Student: What is the starting design, and how does it sit on its target?

Tutor: It is a 77-residue minibinder against a HicB family antitoxin from a type II toxin-antitoxin system of Eubacteriales. All structures and binding outcomes here are computed, not measured.

Student: These are the sequences I have.

Target: MDKLYYPAIMHPEDEGGYSVWLHDVSGCISQGETLPEAVENIKDALGLYYEDAAEGKSTLPAPSAPNGAELESGEFVVMIEFSPSEYLKASSTKAVKKTLSIPAWLNNMAEAQQLNFSAVLQSALVERLNAGLSE

Starting binder: DLENIIDFLLNMIAQGKSLEELYEALKEAVESMPDEEDRNRLEFILRVFARFAGRAENAKGEARARKTLARMLEALR

Modelled complex:
Amino acid sequence: MDKLYYPAIMHPEDEGGYSVWLHDVSGCISQGETLPEAVENIKDALGLYYEDAAEGKSTLPAPSAPNGAELESGEFVVMIEFSPSEYLKASSTKAVKKTLSIPAWLNNMAEAQQLNFSAVLQSALVERLNAGLSE
Amino acid sequence: DLENIIDFLLNMIAQGKSLEELYEALKEAVESMPDEEDRNRLEFILRVFARFAGRAENAKGEARARKTLARMLEALR
């Protein structure tokens, strides 16, 4: 079982919504307008932190028990489930960012027509692959 | 150094700079940070900030995003 459970501190804001941070992961902070949104956003931030840790840019601390956090009035703990193996599986199936260069005249014409660059590229790649021109 | 950059960004937040201005200033801080460890820490903040700042659709969301960025910067101290 590779699931980790990080205590997140939910801090209600006067203007509404929440600030949220991981007790054990310094600087892993986010926010949300609603509780579900804040939970989703801090999970996303943890994923980004894990990516940095996997690249050797940081170290992912082990989670501590939820009762170790000192809470201010109104704050509460939510346990955040994180699975490195499930995160890696999801990452392998999500869109890959590619940085490309195209001639300026082509870029200007495409932007003027408000073309979706990603959609056009995906369509062109699928067409090429289906044509069986791998040689 | 890192302390000066944090003070500069916190001051921009206190002045009520726009999320776009804060994003660009943070991006510049990342690009100009010579120390690799400090650069990585600022880059993490930039990536997380970009995600919740892009979701701010009104003045309340903007204020919350500024406050959250301030919390992230203070955590570096």
């Amino acid at each position: 079982m590779d699931k980790l459970y990080y205590p997140a501190i939910m801090h209600p804001e006067d203007e509404g919504g929440y600030s949220v941070w991981l007790h054990d992961v310094s600087g892993c902070i986010s926010q949300g307008e609603t509780l579900p949104e804040a939970v989703e956003n801090i999970k996303d931030a943890l994923g980004l932190y894990y990516e940095d840790a996997a690249e050797g840019k940081s170290t992912l601390p082990a989670p501590s028990a939820p009762n170790g956090a000192e809470l201010e009035s109104g704050e509460f703990v939510v346990m955040i489930e994180f699975s490195p193996s499930e995160y890696l599986k999801a990452s392998s199936t999500k869109a890959v960012k590619k940085t490309l260069s195209i001639p300026a005249w082509l870029n200007n014409m495409a932007e003027a027509q408000q073309l979706n660059f990603s959609a056009v590229l995906q369509s062109a790649l699928v067409e090429r692959l289906n044509a069986g021109l791998s040689e | 150094d890192l302390e000066n950059i944090i003070d500069f960004l916190l001051n921009m937040i206190a002045q009520g700079k726009s999320l776009e201005e804060l994003y660009e200033a943070l991006k510049e801080a990342v690009e100009s940070m010579p120390d690799e460890e400090d650069r990585n820490r600022l880059e993490f903040i930039l990536r997380v900030f970009a995600r919740f700042a892009g979701r701010a659709e009104n003045a309340k969301g903007e204020a919350r995003a500024r406050k959250t960025l301030a919390r992230m910067l203070e955590a570096l101290r």

Tutor: The binder's helix 3 lies against a target helix, where Phe44 rests on the target's Leu48 and Tyr49, and Arg47, Arg51 and Arg55 meet acidic side chains. Its helix 4 crosses the target's strands, with Arg64, Lys67, Thr68, Arg71 and Met72 making contact.

Student: What happens in the first round, with histidine in place of Phe52 on helix 3?

Tutor: Predicted affinity increases. Phenylalanine lay against the target's Gln31, whereas histidine touches its Ser30 and hydrogen-bonds to it. A ring with polar atoms probably suits this polar strand better. This design becomes the baseline.

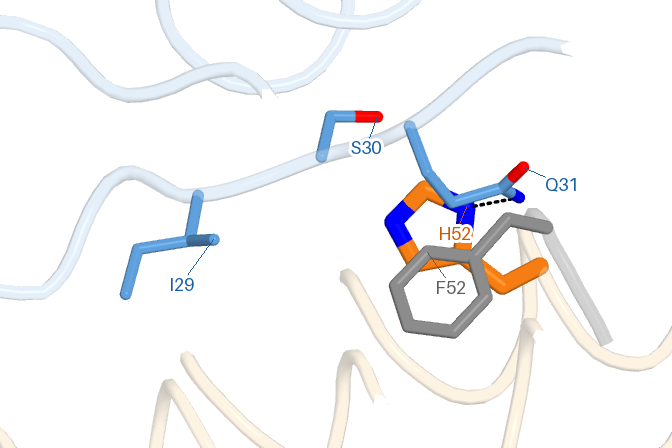
Histidine in place of Phe52, with the old side chain gray, the new one orange, and the target's Ile29, Ser30 and Gln31 blue. The close-ups each come from a single predicted structure, whose polar contacts are dashed; the text follows the consensus of the predictions, so the two can differ.

Student: And glutamine in place of Arg47, with lysine in place of Arg55?

Tutor: The modelled interaction gets much weaker, so the baseline stays. Gln47 lacks arginine's salt bridges to the target's Glu51 and Asp52. Lys55 keeps a hydrogen bond to the target's Asn41 but loses the bridge to its Asp44. Either loss of charge pairing could be responsible.

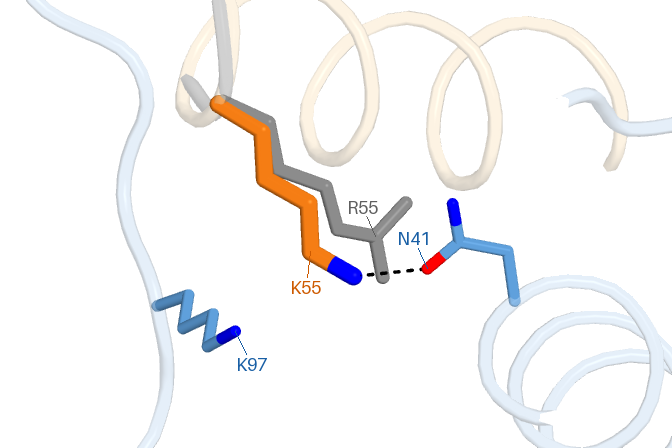
Lysine in place of Arg55, with the target's Asn41 and Lys97.

Student: What about proline in place of Arg47 and asparagine in place of Thr68?

Tutor: This is expected to be a far weaker binder, and it is set aside. Pro47 gives up the salt bridges, touches the target's Thr99 instead, and may distort helix 3. Asn68 gains hydrogen bonds to the target's Ser19 and Gln31, but its own effect cannot be separated here.

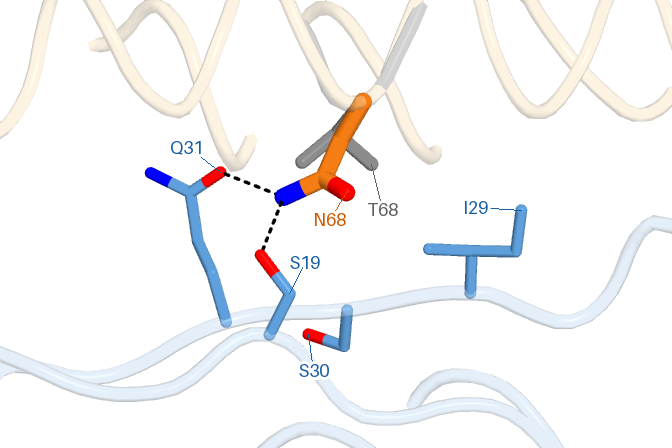
Asparagine in place of Thr68, with the target's Ser19, Ile29, Ser30 and Gln31.

Student: Suppose helix 4 has tyrosine in place of both Lys67 and Met72.

Tutor: Predicted affinity decreases sharply, and the baseline stands. Lys67 paired with the target's Glu13 and Glu15, while Met72 leaned on its Ile29. Lost charge or added bulk might be the trouble, but the variant has no reliable placement from which to read new contacts.

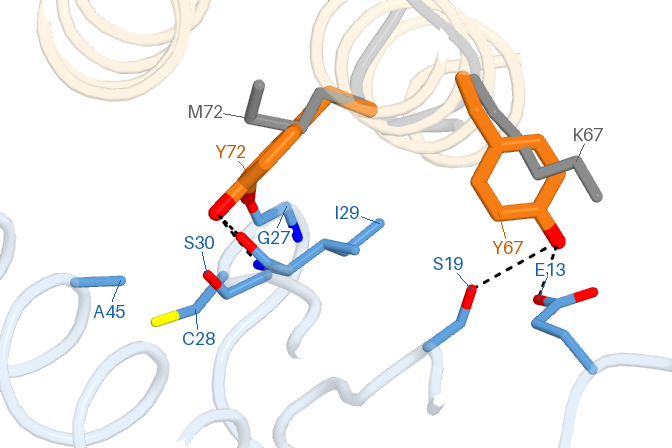
Tyrosines in place of Lys67 and Met72, with target residues including Glu13, Ser19 and Ile29.

Student: How about tyrosine in place of Arg47 and histidine in place of Arg71?

Tutor: The pair is predicted to be strongly deleterious and is dropped. Besides the Arg47 bridges, it removes Arg71, which paired with the target's Glu13 and hydrogen-bonded to its Ser19. Mostly uncharged rings seem poor substitutes, though the way this variant docks is again uncertain.

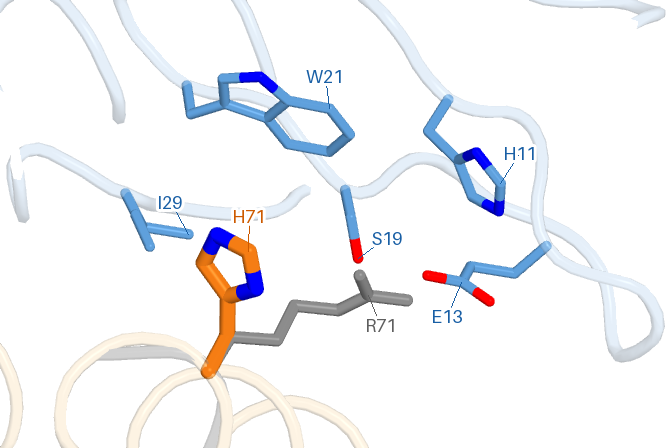
Histidine in place of Arg71, overlaid on the earlier pose, with the target's Glu13, Ser19, Trp21 and Ile29.

Student: What comes of glutamate in place of Arg47 and glutamine in place of Arg64?

Tutor: The modelled interaction gets weaker, leaving the baseline unchanged. Glu47 puts a negative charge near the target's Asp52, presumably turning attraction into repulsion. Gln64 still touches the target's Gln31, but offers its Glu33 a hydrogen bond where arginine made a salt bridge.

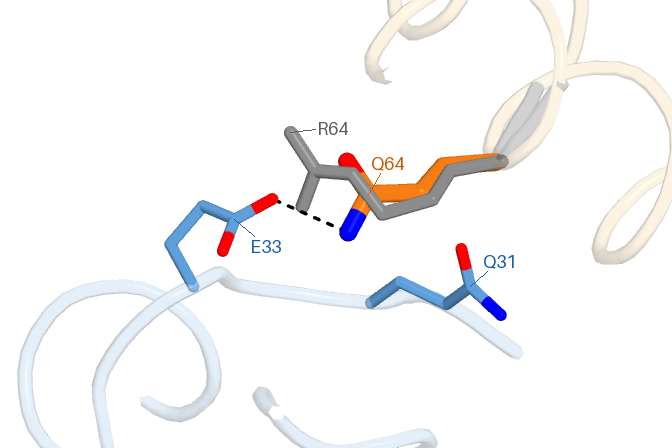
Glutamine in place of Arg64, with the target's Gln31 and Glu33.

Student: And serine in place of both Asn40 and Arg47?

Tutor: Predicted affinity decreases greatly, so neither is kept. Asn40 rested against Lys57 in a target loop, which Ser40 only grazes. Ser47 just brushes the target's Leu48 and makes no salt bridge. Serine looks too short at these helix 3 positions, and the binder's Arg55 also loses its bridge to the target's Asp44.

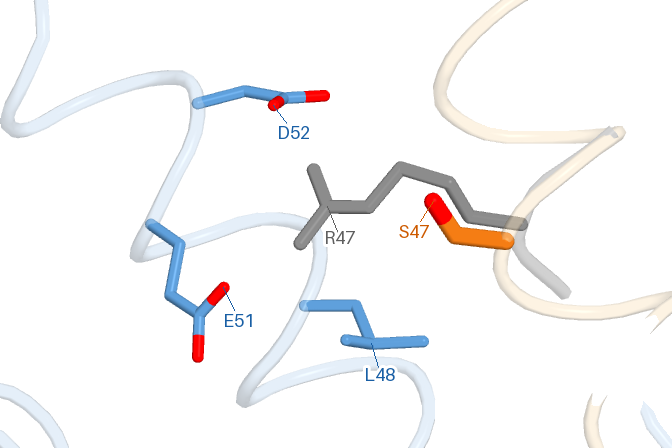
Serine in place of Arg47, with the target's Leu48, Glu51 and Asp52.

Student: This round has leucine in place of Phe44 and histidine in place of Arg71.

Tutor: It is expected to be a much weaker binder and goes no further. Leu44 retains the target's Leu48 and Tyr49, but trades contact with its Cys28 for Asp52. His71 hardly reaches the target's Ile29 and loses the links to Glu13 and Ser19. Either mutation may contribute.

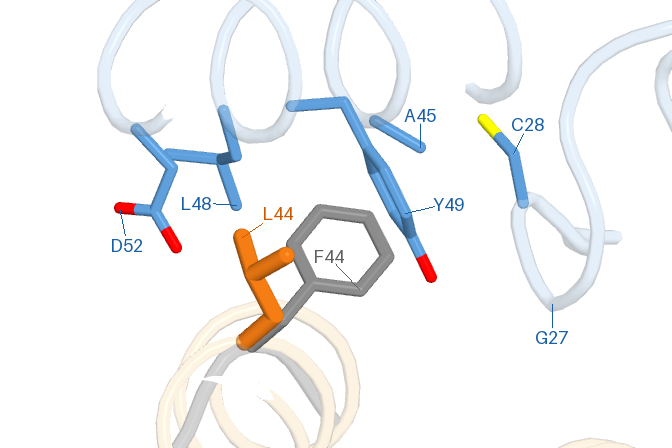
Leucine in place of Phe44, with target residues including Cys28, Leu48, Tyr49 and Asp52.

Student: What about threonine in place of Glu43 and isoleucine in place of Phe44?

Tutor: The modelled interaction gets far weaker, and the baseline holds. Thr43 loses glutamate's salt bridge to the target's Lys57. Ile44 touches the target's Tyr49 and Asp52, but no longer Cys28 or Leu48. A branched side chain may fill this patch less well than a flat ring, though neither replacement for Phe44 comes alone.

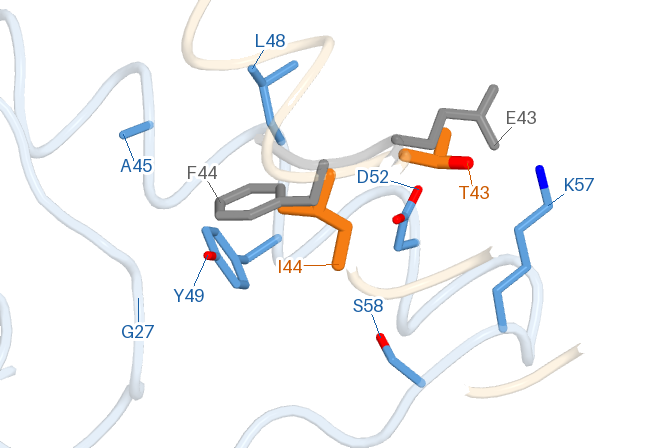
Threonine in place of Glu43 and isoleucine in place of Phe44, with target residues including Leu48, Tyr49, Asp52 and Lys57.

Student: And alanine in place of Arg55, with serine in place of Arg64?

Tutor: Together they are predicted to be highly deleterious, so both are discarded. Ala55 has no lasting contact, where arginine engaged the target's Asn41 and Asp44. Ser64 keeps the target's Gln31 but loses its Glu33. Both helices give up reach and charge, which probably explains the result.

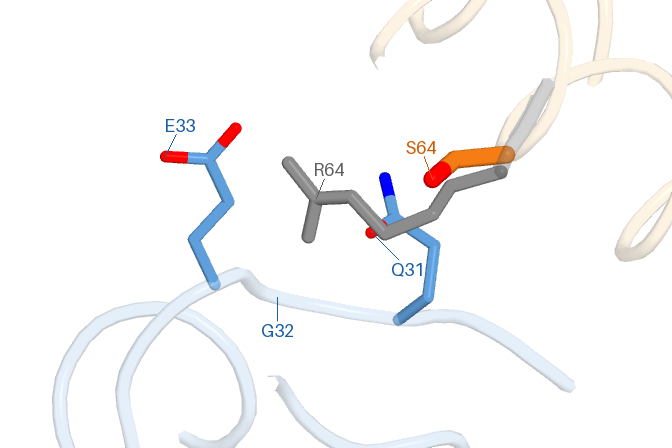
Serine in place of Arg64, with the target's Gln31, Gly32 and Glu33.

Student: What does leucine in place of Met72 do by itself?

Tutor: Predicted affinity decreases, and methionine stays. Both side chains lie against the target's Ile29, so that contact does not explain the difference. Several contacts shift elsewhere, suggesting that flexible methionine may let the helices settle more comfortably.

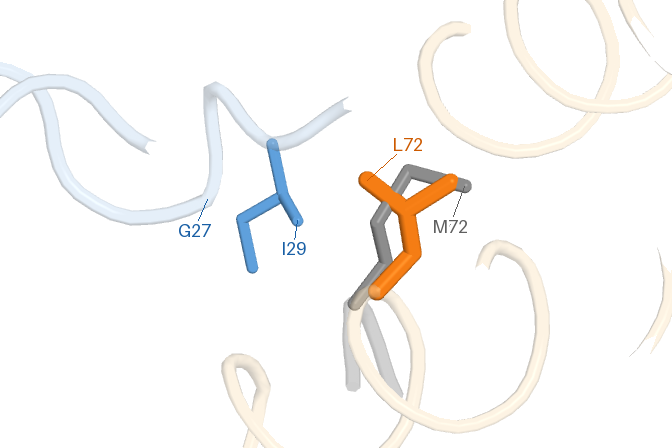
Leucine in place of Met72, with the target's Gly27 and Ile29.

Student: How does glutamine in place of Glu37 fare, with tyrosine in place of Phe44?

Tutor: This is expected to be a stronger binder, and both mutations enter the baseline. Tyr44 loses contact with the target's Cys28, but keeps a ring against Leu48 and Tyr49 and adds a hydrogen bond to the backbone of Ala45. That is a plausible cause. The binder's position 37 makes no consistent contact either way, yet removing its negative charge could also help near an acidic target.

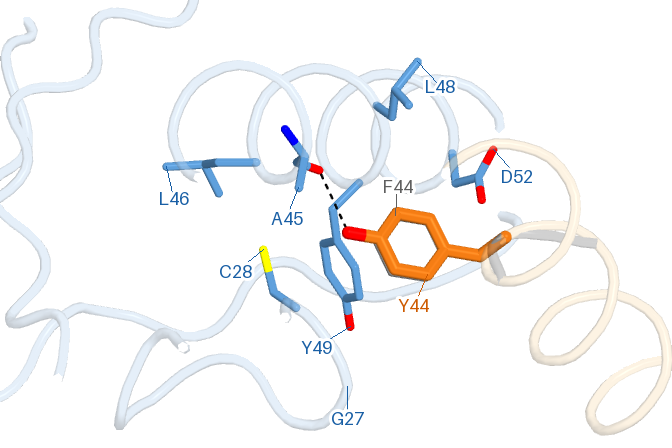
Tyrosine in place of Phe44, with target residues including Cys28, Ala45, Leu48 and Tyr49.

Student: And alanine in place of Lys60, with aspartate in place of Glu74?

Tutor: The modelled interaction gets weaker, so neither carries forward. In the baseline, Lys60 on helix 4 forms a salt bridge with the target's Glu33, which alanine cannot do. Position 74 stays clear of the target with either acid. The lost bridge is the likelier cause, although aspartate is also less favorable in helices.

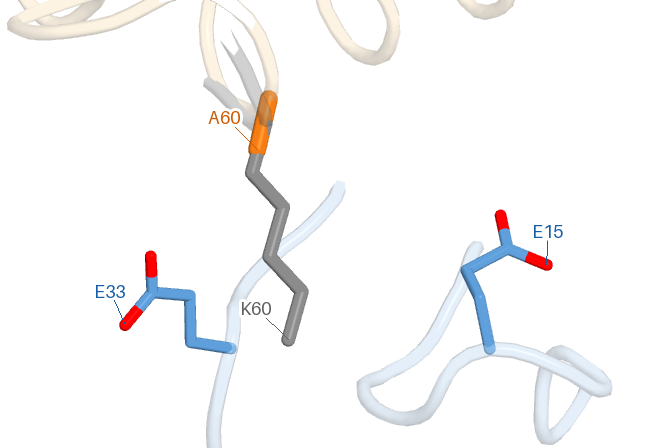
Alanine in place of Lys60, with the target's Glu15 and Glu33.

Student: What about just isoleucine in place of Arg71?

Tutor: Predicted affinity decreases steeply, and arginine is retained. Isoleucine still touches the target's Ile29, but loses the salt bridge to Glu13 and the hydrogen bond to Ser19. As a single mutation, it points to a need for arginine's long, charged side chain, which also fits both histidine variants.

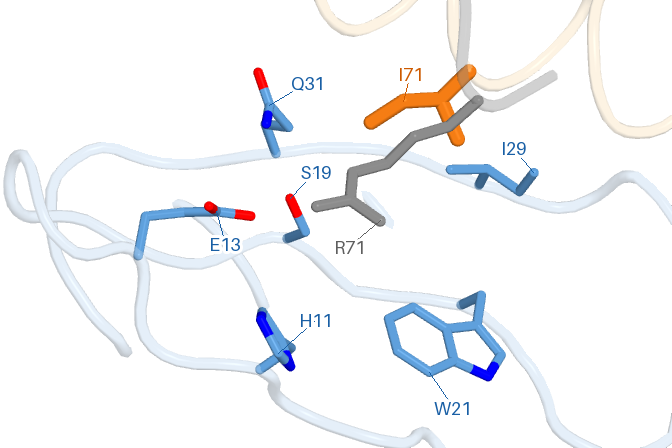
Isoleucine in place of Arg71, with target residues including Glu13, Ser19 and Ile29.

Student: Now take aspartate in place of Gly54 and asparagine in place of Thr68.

Tutor: The combination is predicted to be beneficial and becomes the baseline. Threonine only rested against the target's Ile29 and Ser30. Asparagine keeps Ile29 and hydrogen-bonds to Ser19 and Gln31, while the binder's His52 gains a bond to the Ile29 backbone. Position 54 has no stable target contact before or after, though replacing glycine might steady helix 3, so the credit stays shared. The earlier setback with Asn68 now looks attributable to Pro47.

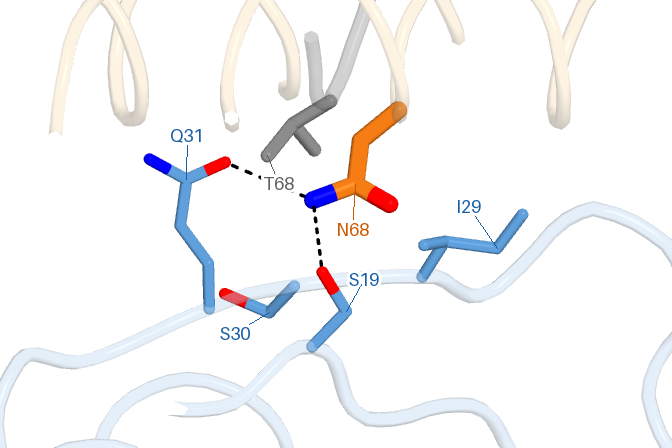
Asparagine in place of Thr68, with the target's Ser19, Ile29, Ser30 and Gln31.

Student: What happens with proline in place of Arg64?

Tutor: The modelled interaction gets much weaker, and Arg64 remains. Arginine touched the target's Glu13 and Gln31, hydrogen-bonded to its Gly16 backbone and paired with Glu33. Proline keeps only Gln31. It may also disturb helix 4, since the binder's Gly61 loses a backbone hydrogen bond to that glutamine.

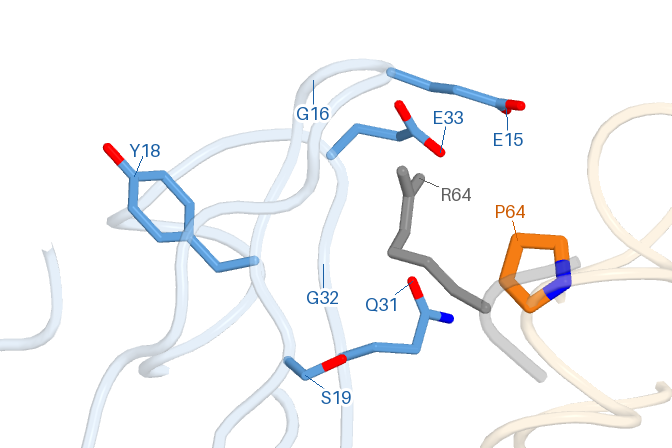
Proline in place of Arg64, with target residues including Gly16, Gln31 and Glu33.

Student: And leucine in place of Arg47, with aspartate in place of Asn68?

Tutor: That is expected to be a far weaker binder, so it is not adopted. Leu47 merely skims the target's Leu48, with no bridges to Glu51 and Asp52. Asp68 stays against the target's Ile29 but loses the hydrogen bonds to Ser19 and Gln31, perhaps because it lacks asparagine's donor group. Either mutation could account for the drop.

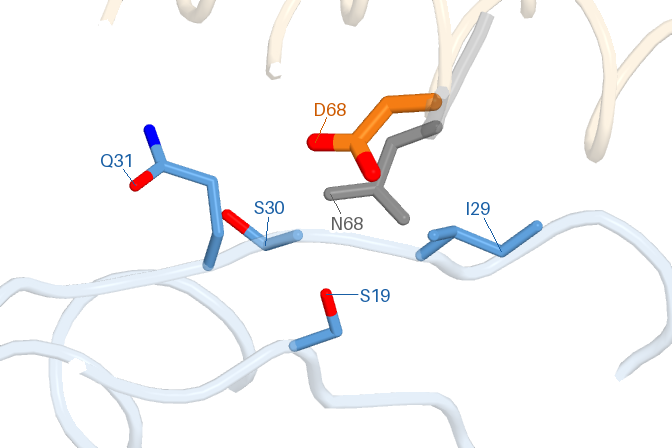
Aspartate in place of Asn68, with the target's Ser19, Ile29, Ser30 and Gln31.

Student: Which design comes out best overall?

Tutor: The one carrying Gln37, Tyr44, His52, Asp54 and Asn68. Its interface is modelled with confidence, and it is expected to be a much stronger binder than the starting design.

Final binder: DLENIIDFLLNMIAQGKSLEELYEALKEAVESMPDEQDRNRLEYILRVFARHADRAENAKGEARARKNLARMLEALR

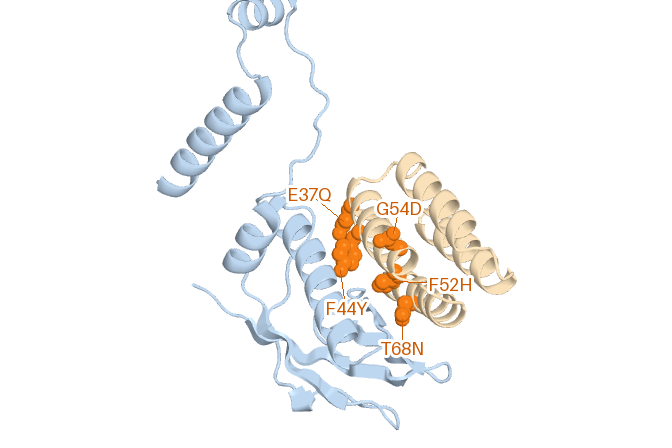
The whole final complex, with the target pale blue, the binder pale orange, and side chains that differ from the start as orange spheres.

Student: So what does this target want from a binder?

Tutor: The predictions favor long, positive side chains facing its acids. On helix 3, Arg47 meets the target's Glu51 and Asp52, while Arg51 and Arg55 meet its Asp44. On helix 4, Arg64 meets the target's Glu33, Lys67 its Glu13 and Glu15, and Arg71 its Glu13. Single mutations support Arg64 and Arg71. Every variant lacking Arg47 fares worse, but each carries another mutation too.

Between the charges, the predictions favor an aromatic ring at binder position 44 against the target's Leu48 and Tyr49, with tyrosine also reaching the backbone. They favor hydrogen-bonding side chains along the strands, as with the binder's His52 and Asn68, and methionine at 72 against the target's Ile29. They argue against shortening or neutralizing the interface arginines, placing acids at binder positions 47 or 68, and putting proline in either contacting helix.